The target was a protein kinase domain-containing protein from the fish group Euteleosteomorpha, possibly a single domain of a larger protein.

Target sequence: MEKYEKIKVVGRGAFGIVHLCRRRSDGAFVILKEIPVEQMSRDERLAAQNECQVLKLLNHPNIIEYYENFLEDKALMIAMEYAPGELTKRCNSLLDEDTILHFFVQILLALYHVHNKLILHRDLKTQNILLDKHQMIVKIGDFGISKILVSKSKAYTVR

Starting binder, a 64-residue minibinder with three helices: EDDDDFDREDLESVFKIFSSFLSRSKSSSSSLRFLLAVFLRFLKNGKSFREFYKYARRFLKRRR

The predicted pose of the binder on its target:
Amino acid sequence: MEKYEKIKVVGRGAFGIVHLCRRRSDGAFVILKEIPVEQMSRDERLAAQNECQVLKLLNHPNIIEYYENFLEDKALMIAMEYAPGELTKRCNSLLDEDTILHFFVQILLALYHVHNKLILHRDLKTQNILLDKHQMIVKIGDFGISKILVSKSKAYTVR
Amino acid sequence: EDDDDFDREDLESVFKIFSSFLSRSKSSSSSLRFLLAVFLRFLKNGKSFREFYKYARRFLKRRR
Repeated sequence: MEKYEKIKVVGRGAFGIVHLCRRRSDGAFVILKEIPVEQMSRDERLAAQNECQVLKLLNHPNIIEYYENFLEDKALMIAMEYAPGELTKRCNSLLDEDTILHFFVQILLALYHVHNKLILHRDLKTQNILLDKHQMIVKIGDFGISKILVSKSKAYTVR
Repeated sequence: EDDDDFDREDLESVFKIFSSFLSRSKSSSSSLRFLLAVFLRFLKNGKSFREFYKYARRFLKRRR
């Protein structure tokens, strides 16, 4: 918490509270998910651990970047990239063809990356797709119910 | 087979998102409608997201 200054609550999820923060080191906006450990069921705890595990494996410009997690005051804190735009709100206006293609390509590129890591998102919908401050760059998030597939032993295949 | 079983949820979700984009389009686009029809065919034939992605990438490159 010394790294982050809470600005406001921007959401409440099934697992906890979402804060918009300013990172003290560089002034950047950061999302901080606060998930109280004492109030968590076993399933909620596993889902929070799964999100952190999955996000650590992903590195893509169209996927919300994970920064870190830590415990503070008996809560699991997850710090990640802030994306202020919402695809659902952008789609309240009519879209030209180039905009549709731009969003579609970004979603495909992101999912191709995710699936190459043997991960299924499983909660993709317009409501879970965020946008950057200019409403041009897609940011896929909300990996709480994503699934890491068990990989076959392909590492034993030698050329 | 294993990829097809696990991929299908994400493929269906992408279909729904793309359909919603087309419903918000300023104009009718035969290229986008064609791509959506191909997407539906991939779903009906049990194709994976990875198979659709490869087709869509080639289609979009040739279109431009």

The site centered on a largely hydrophobic helical stretch of the target, including I100, L101, F104, L108, L111, Y112 and H115. It was flanked by the segment from C91 to E97 at one end and a loop carrying H121, R122 and L124 at the other. All structures were computer predictions, and effects on binding were inferred from them rather than measured. Each variant was compared with the parent, meaning the best design up to that point. Replacements always refer to the binder.

The first variant, Y53M, was less likely to bind, by the model. In binder helix 3, Y53 lay against target L108, L109 and Y112, and methionine reached the same residues. A flexible chain may have covered this patch less well than a broad ring. Binder R24 also lost its hydrogen bond to the backbone of target C91, and the starting design remained the parent.

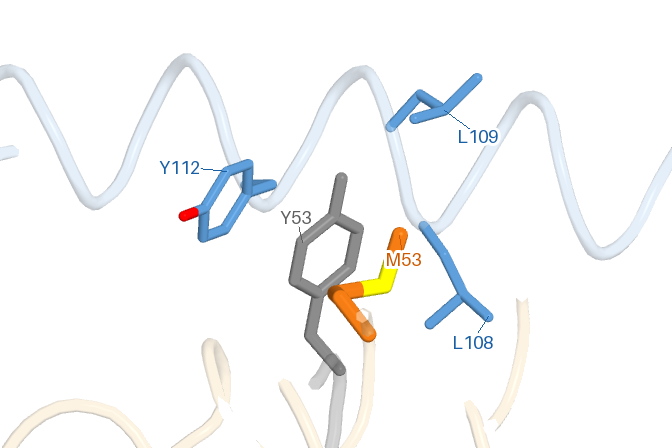
Y53M beside target L108, L109 and Y112, with the old side chain in gray, the new one in orange and target residues in blue. The close-ups each come from a single predicted structure, whose polar contacts are dashed; the discussion ignores those that don't recur across predictions.

Together, F6W and K26I were predicted to diminish binding. In helix 1, F6 had rested on target L120 and L149, whereas the larger tryptophan met H115 instead. In the binder's loop, I26 kept the lysine's contacts with target L94, L95 and D96, but nearby S29 lost its hydrogen bond to target E97. Either replacement could have been responsible.

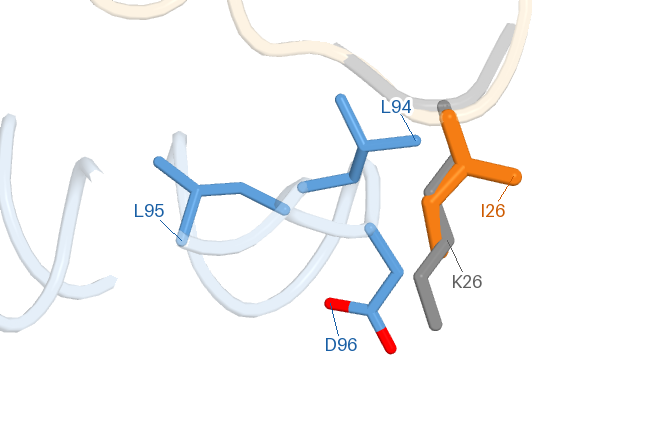
K26I with target L94, L95 and D96.

F6L left predicted binding about the same and was not kept. Leucine held on to target L120 and touched K147 in place of L149, suggesting that a smaller hydrophobic side chain could do the ring's job here.

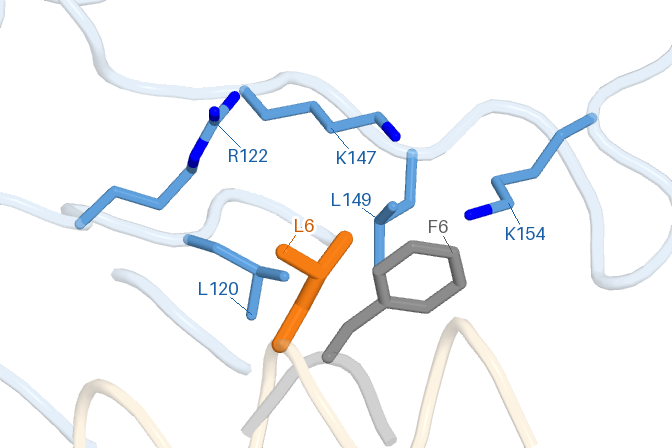
F6L among target L120, R122, K147, L149 and K154.

With R24N, the model found binding less likely. The arginine in helix 1 had hydrogen-bonded to the backbone of target C91 and N92 and lain against L95. Asparagine kept only the backbone-to-backbone hydrogen bond with L95, which requires no particular side chain. It was probably too short to span the gap that arginine bridged.

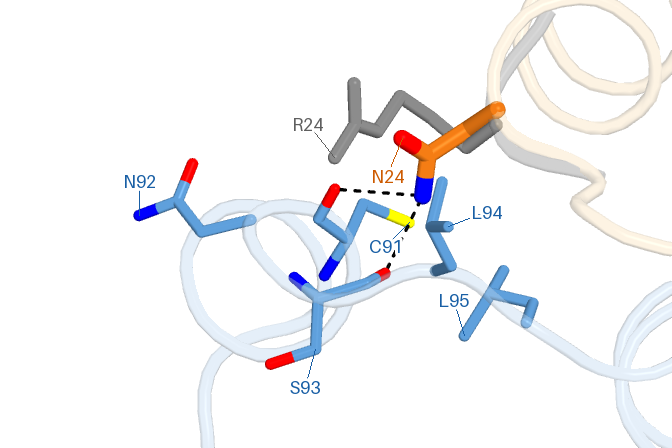
R24N beside target C91 through L95.

The pair V14Y and Y53F was predicted to diminish binding greatly. V14 had contacted target F104, and Y53 the patch of L108, L109 and Y112, but the variant could not be placed reliably on the target. Tyrosine may have been too bulky for the valine's space, although the loss of the hydroxyl at position 53 could not be ruled out as a cause.

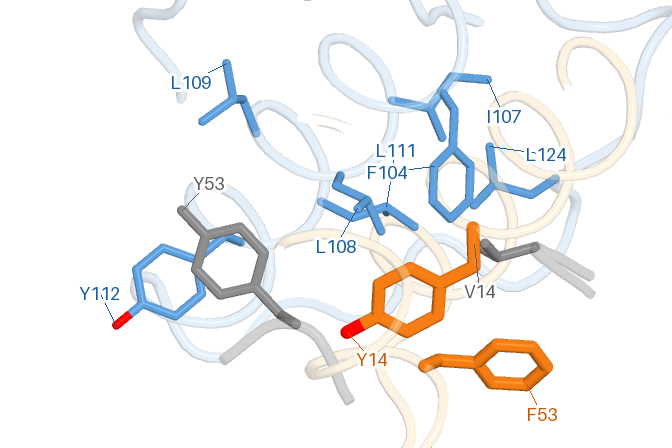
V14Y and Y53F laid onto the earlier design's pose, with target F104, I107, L108, L109, L111, Y112 and L124.

A variant carrying L32Q and R50K was far less likely to bind, by the model. L32 in helix 2 had nestled against target E97, I100 and L101, while polar glutamine found no lasting partner. In helix 3, R50 had leaned on target Y112 and hydrogen-bonded to N116, whereas lysine only grazed Y112. Both sites lost contact, so their separate costs were unclear.

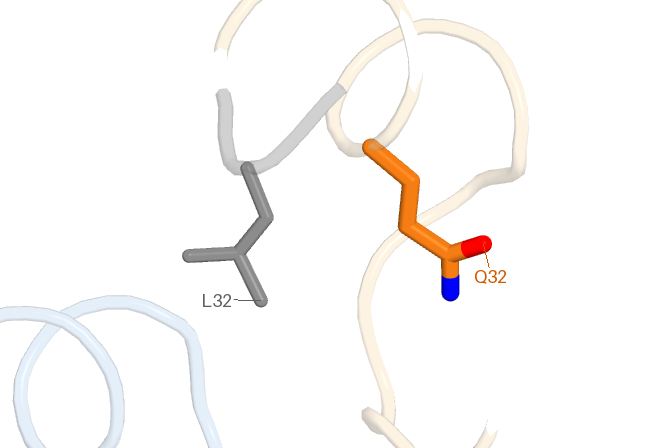
L32Q with the old binder laid onto the new pose and no target residue close enough to draw.

S28V was predicted to boost binding and became the new parent. Neither serine nor valine at this loop position made a persistent contact with the target, so the effect was presumably indirect, perhaps through valine's narrower range of backbone shapes. Binder E9 gained a salt bridge to target R122, I17 reached target L124, and F21 reached target F104. Some contacts of binder K26 and L32 were lost in exchange.

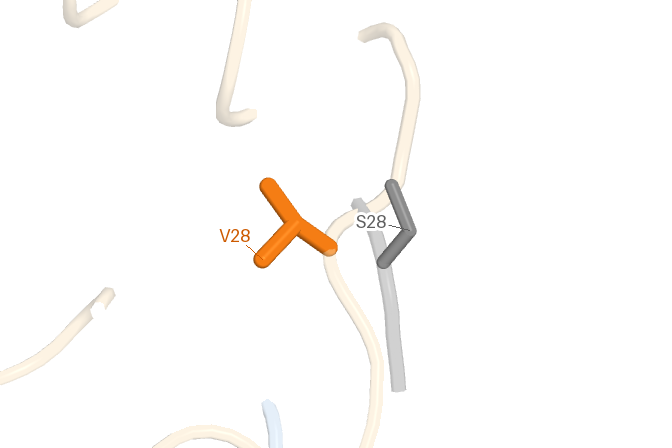
S28V, with no target residue close enough to draw.

Combining D10N with L32F made binding far less likely in the model. D10 in helix 1 had hydrogen-bonded to target H115 and the backbone of H121 and R122, while L32 touched target E97 and L101. The variant removed a charge at one end of the interface and added bulk at the other. No dependable bound arrangement emerged, so the new contacts could not be read.

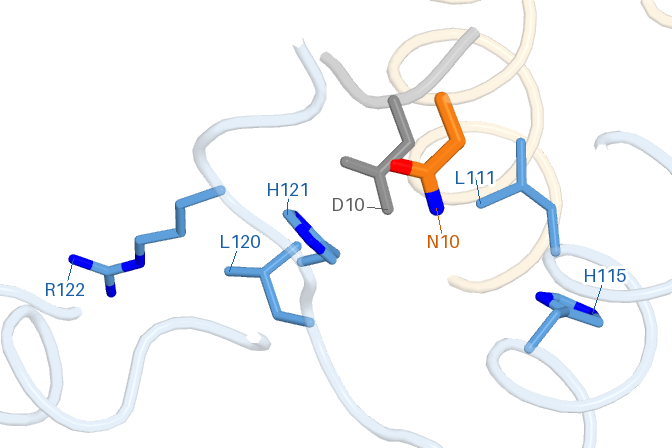
D10N with target L111, H115, L120, H121 and R122.

L32F with K61R was also predicted to diminish binding sharply. Phenylalanine retained the leucine's contacts with target E97 and L101 and added I100, while position 61 in helix 3 stayed unengaged with either side chain. Elsewhere, the salt bridge from binder E9 to target R122 disappeared, as did the hydrogen bond from binder R24 to target N92.

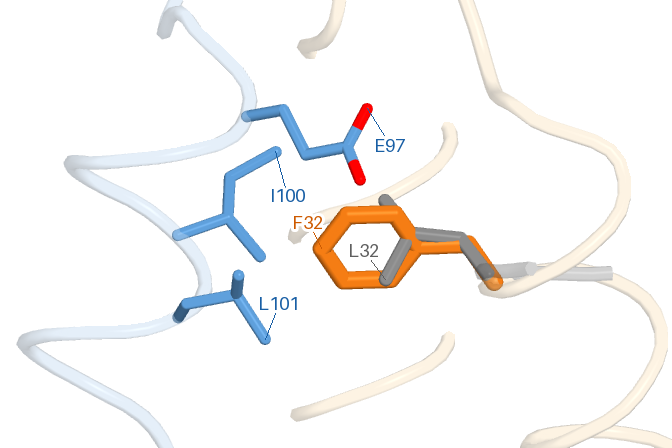
L32F beside target E97, I100 and L101.

On its own, L32F was far less likely to bind, by the model. The ring met target I100 and L101 but left E97, and helix 1 lost the E9 salt bridge and the contacts of S13 and I17 with target L124. The larger side chain may have disturbed how the whole binder sat. This replacement alone was enough to account for the preceding two results.

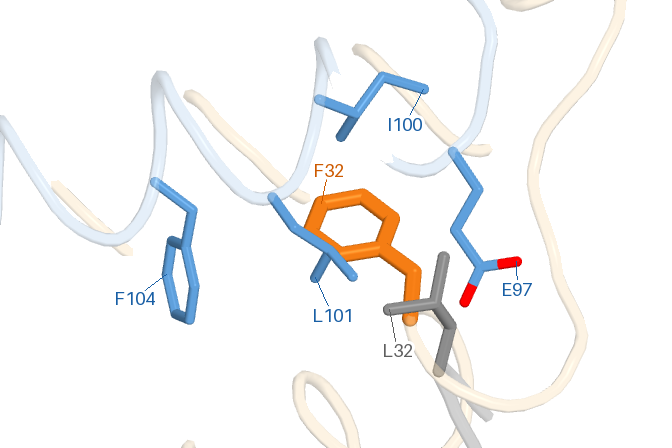
L32F with target E97, I100, L101 and F104.

E9R and F39H together were predicted to boost binding, and this variant took over as parent. In helix 1, E9 had formed a salt bridge with target R122. Arginine gave that up but still lay alongside R122 and hydrogen-bonded to its backbone, an interaction that does not require opposite charges. In helix 2, F39 had pressed against target F104, which histidine merely brushed. The new hydrogen bond was a plausible source of the gain, but neither replacement was tested alone.

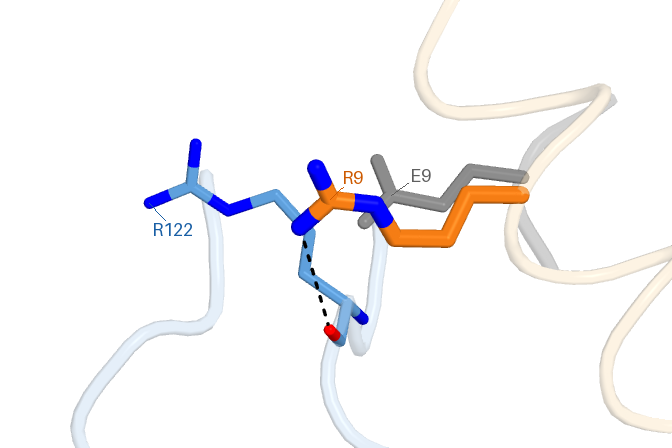
E9R next to target R122.

The model rated D10N less likely to bind than this parent. Asparagine kept the contact with target L111 and the hydrogen bond to H115, but lost the aspartate's bonds to the backbone of H121 and R122. Binder R9 and S13 also lost their hydrogen bonds to that target loop. A charged carboxylate, with both oxygens able to accept hydrogen bonds, probably suited the loop better than a neutral amide.

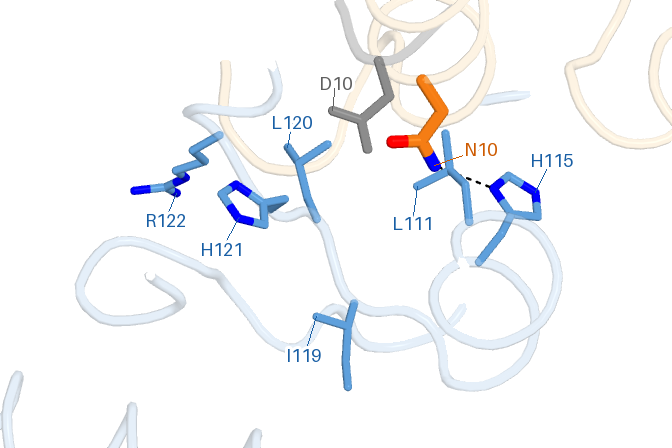
D10N among target L111, H115, I119, L120, H121 and R122.

Pairing D10N with Y53M was predicted to diminish binding severely. N10 again lacked the bonds to the target loop's backbone, and binder R9 came away from target R122 altogether. M53 touched target L108 and Y112 but missed L109. Each replacement had been unfavorable alone, and their costs appeared to accumulate.

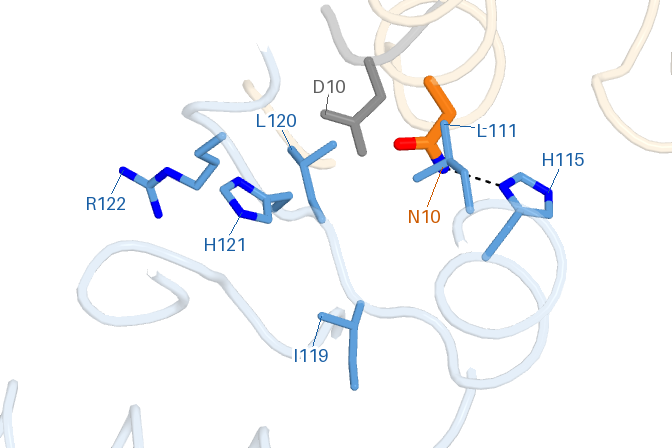
D10N with target L111, H115 and I119 through R122.

S30A with L43I made no clear difference to predicted binding, and the parent stayed. Both positions lay in helix 2 and had no regular partner on the target before or after, which probably explained why these modest changes were tolerated.

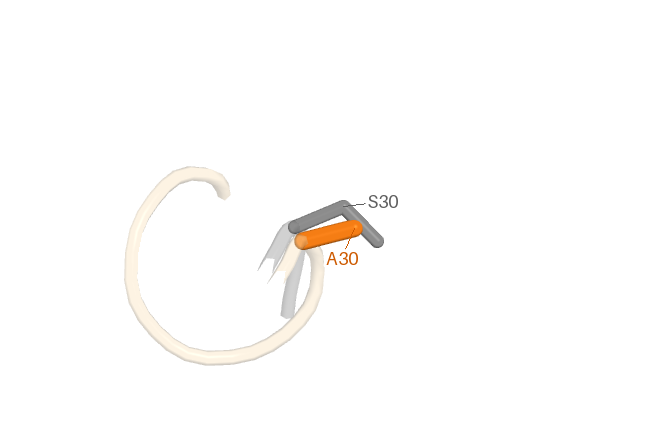
S30A, with no target residue near enough to be shown.

The variant with D7L and L32F was much less likely to bind, by the model. D7 in helix 1 had hydrogen-bonded to target H115, which a leucine side chain cannot do, and L32 had contacted target E97 and L101. The model did not settle on a trustworthy complex. Since L32F alone had already been so costly, the result said little about position 7.

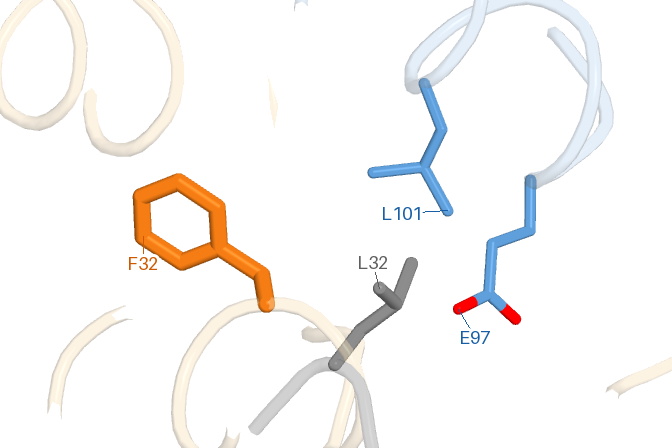
L32F beside target E97 and L101.

Predicted binding was essentially unchanged by D10E, which was not adopted. Like aspartate, glutamate hydrogen-bonded to target H115 and the backbone of H121, and it also touched L120. Both it and binder R9 lost their hydrogen bonds to target R122, with no evident penalty. Set beside D10N, this suggested that the carboxylate and its hold on target H121 mattered more than side-chain length.

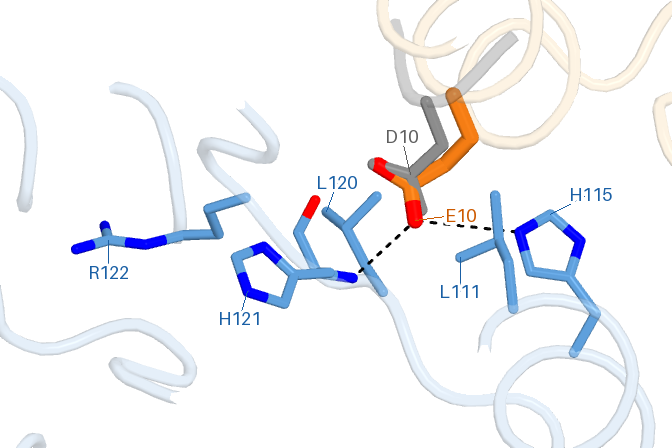
D10E with target L111, H115, L120, H121 and R122.

D2W and F49E together were predicted to diminish binding substantially. Near the binder's N-terminus, D2 had no consistent contact in the parent, and tryptophan only skimmed target L118. In helix 3, F49 had been seated among target L108, L111, Y112 and H115. Glutamate retained just Y112, and the binder shifted on the target. Placing a charge in this mostly hydrophobic patch was the likelier cause, though it was not isolated.

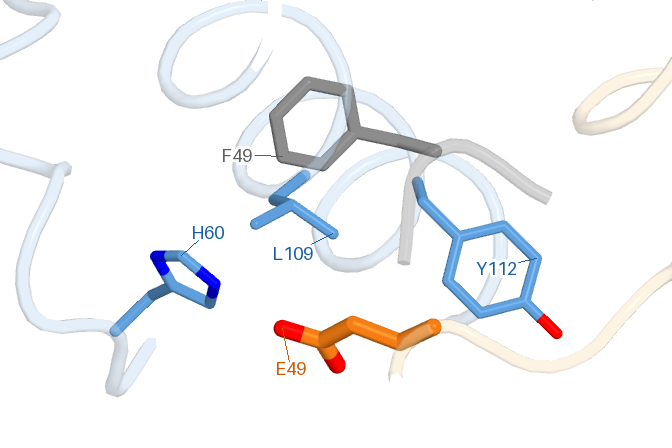
F49E with the old binder laid onto the new pose, showing target H60, L109 and Y112.

S25T was about as likely to bind as the parent, by the model, and was not carried forward. Threonine preserved this loop residue's hydrogen bond to the backbone of target L95 and added a contact with I100, presumably through its extra methyl group. That contact brought no clear benefit.

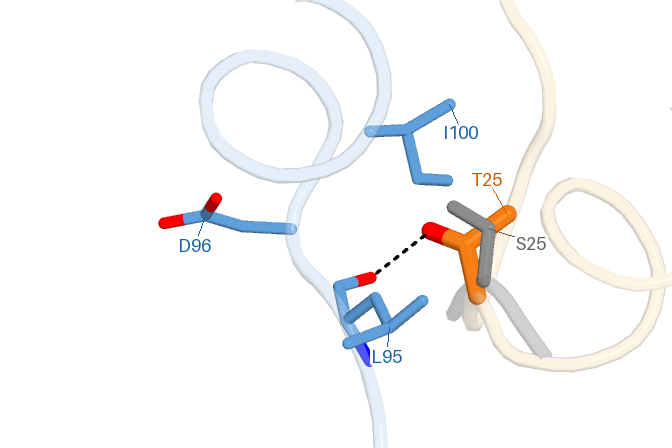
S25T near target L95, D96 and I100.

With S27G and R50A, predicted binding held roughly level, so the parent was retained. Loop position 27 was only in marginal contact with target E97, as either serine or glycine. Alanine gave up R50's contact with target Y112 and its hydrogen bond to N116. These interactions therefore seemed dispensable, which pointed toward L32Q as the main problem in the earlier pairing with R50K.

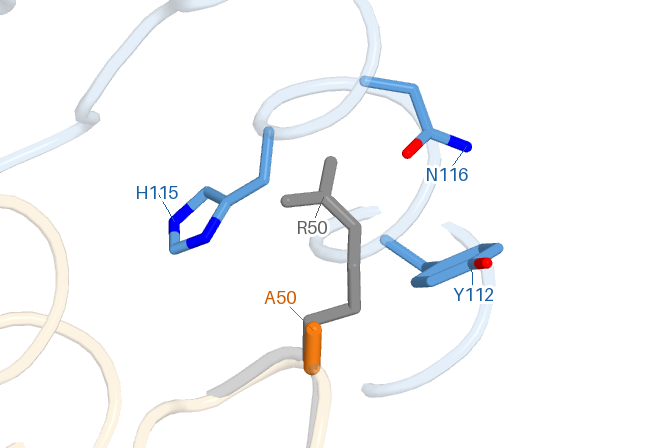
R50A with target Y112, H115 and N116.

The best design overall carried S28V, E9R and F39H. By the model, it was far more likely to bind than the starting design, and its interface was predicted with confidence.

Final sequence: EDDDDFDRRDLESVFKIFSSFLSRSKSVSSSLRFLLAVHLRFLKNGKSFREFYKYARRFLKRRR

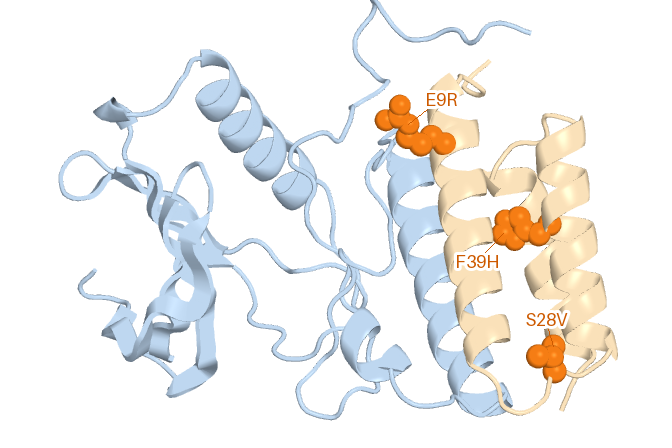
The final complex, with the target in pale blue, the binder in pale orange and side chains that differ from the start as orange spheres.

The predictions favored a binder that covered the target's hydrophobic helix with well-fitted nonpolar side chains. Binder V14, F18, F21 and F52 gathered around target F104, while F49 and Y53 covered the area around target L108 and Y112. Tyrosine was preferred to methionine at position 53. Leucine was the best residue tried at position 32, beside target L101, where phenylalanine was strongly disfavored.

At the ends of the site, the predictions favored polar groups able to reach the target's backbone: a carboxylate at binder position 10, from aspartate or glutamate, for target H115 and H121, and a long arginine at position 24 for target C91 and N92. Valine at loop position 28 was favored, as was the combination of R9 and H39. Binder positions 6, 25, 27, 30, 43 and 50 tolerated at least one alternative. The clearest things to avoid were a neutral amide at 10, a short side chain at 24 and an aromatic ring at 32. Glutamine at 32, tyrosine at 14 and glutamate at 49 also looked risky, though each was seen only alongside another replacement.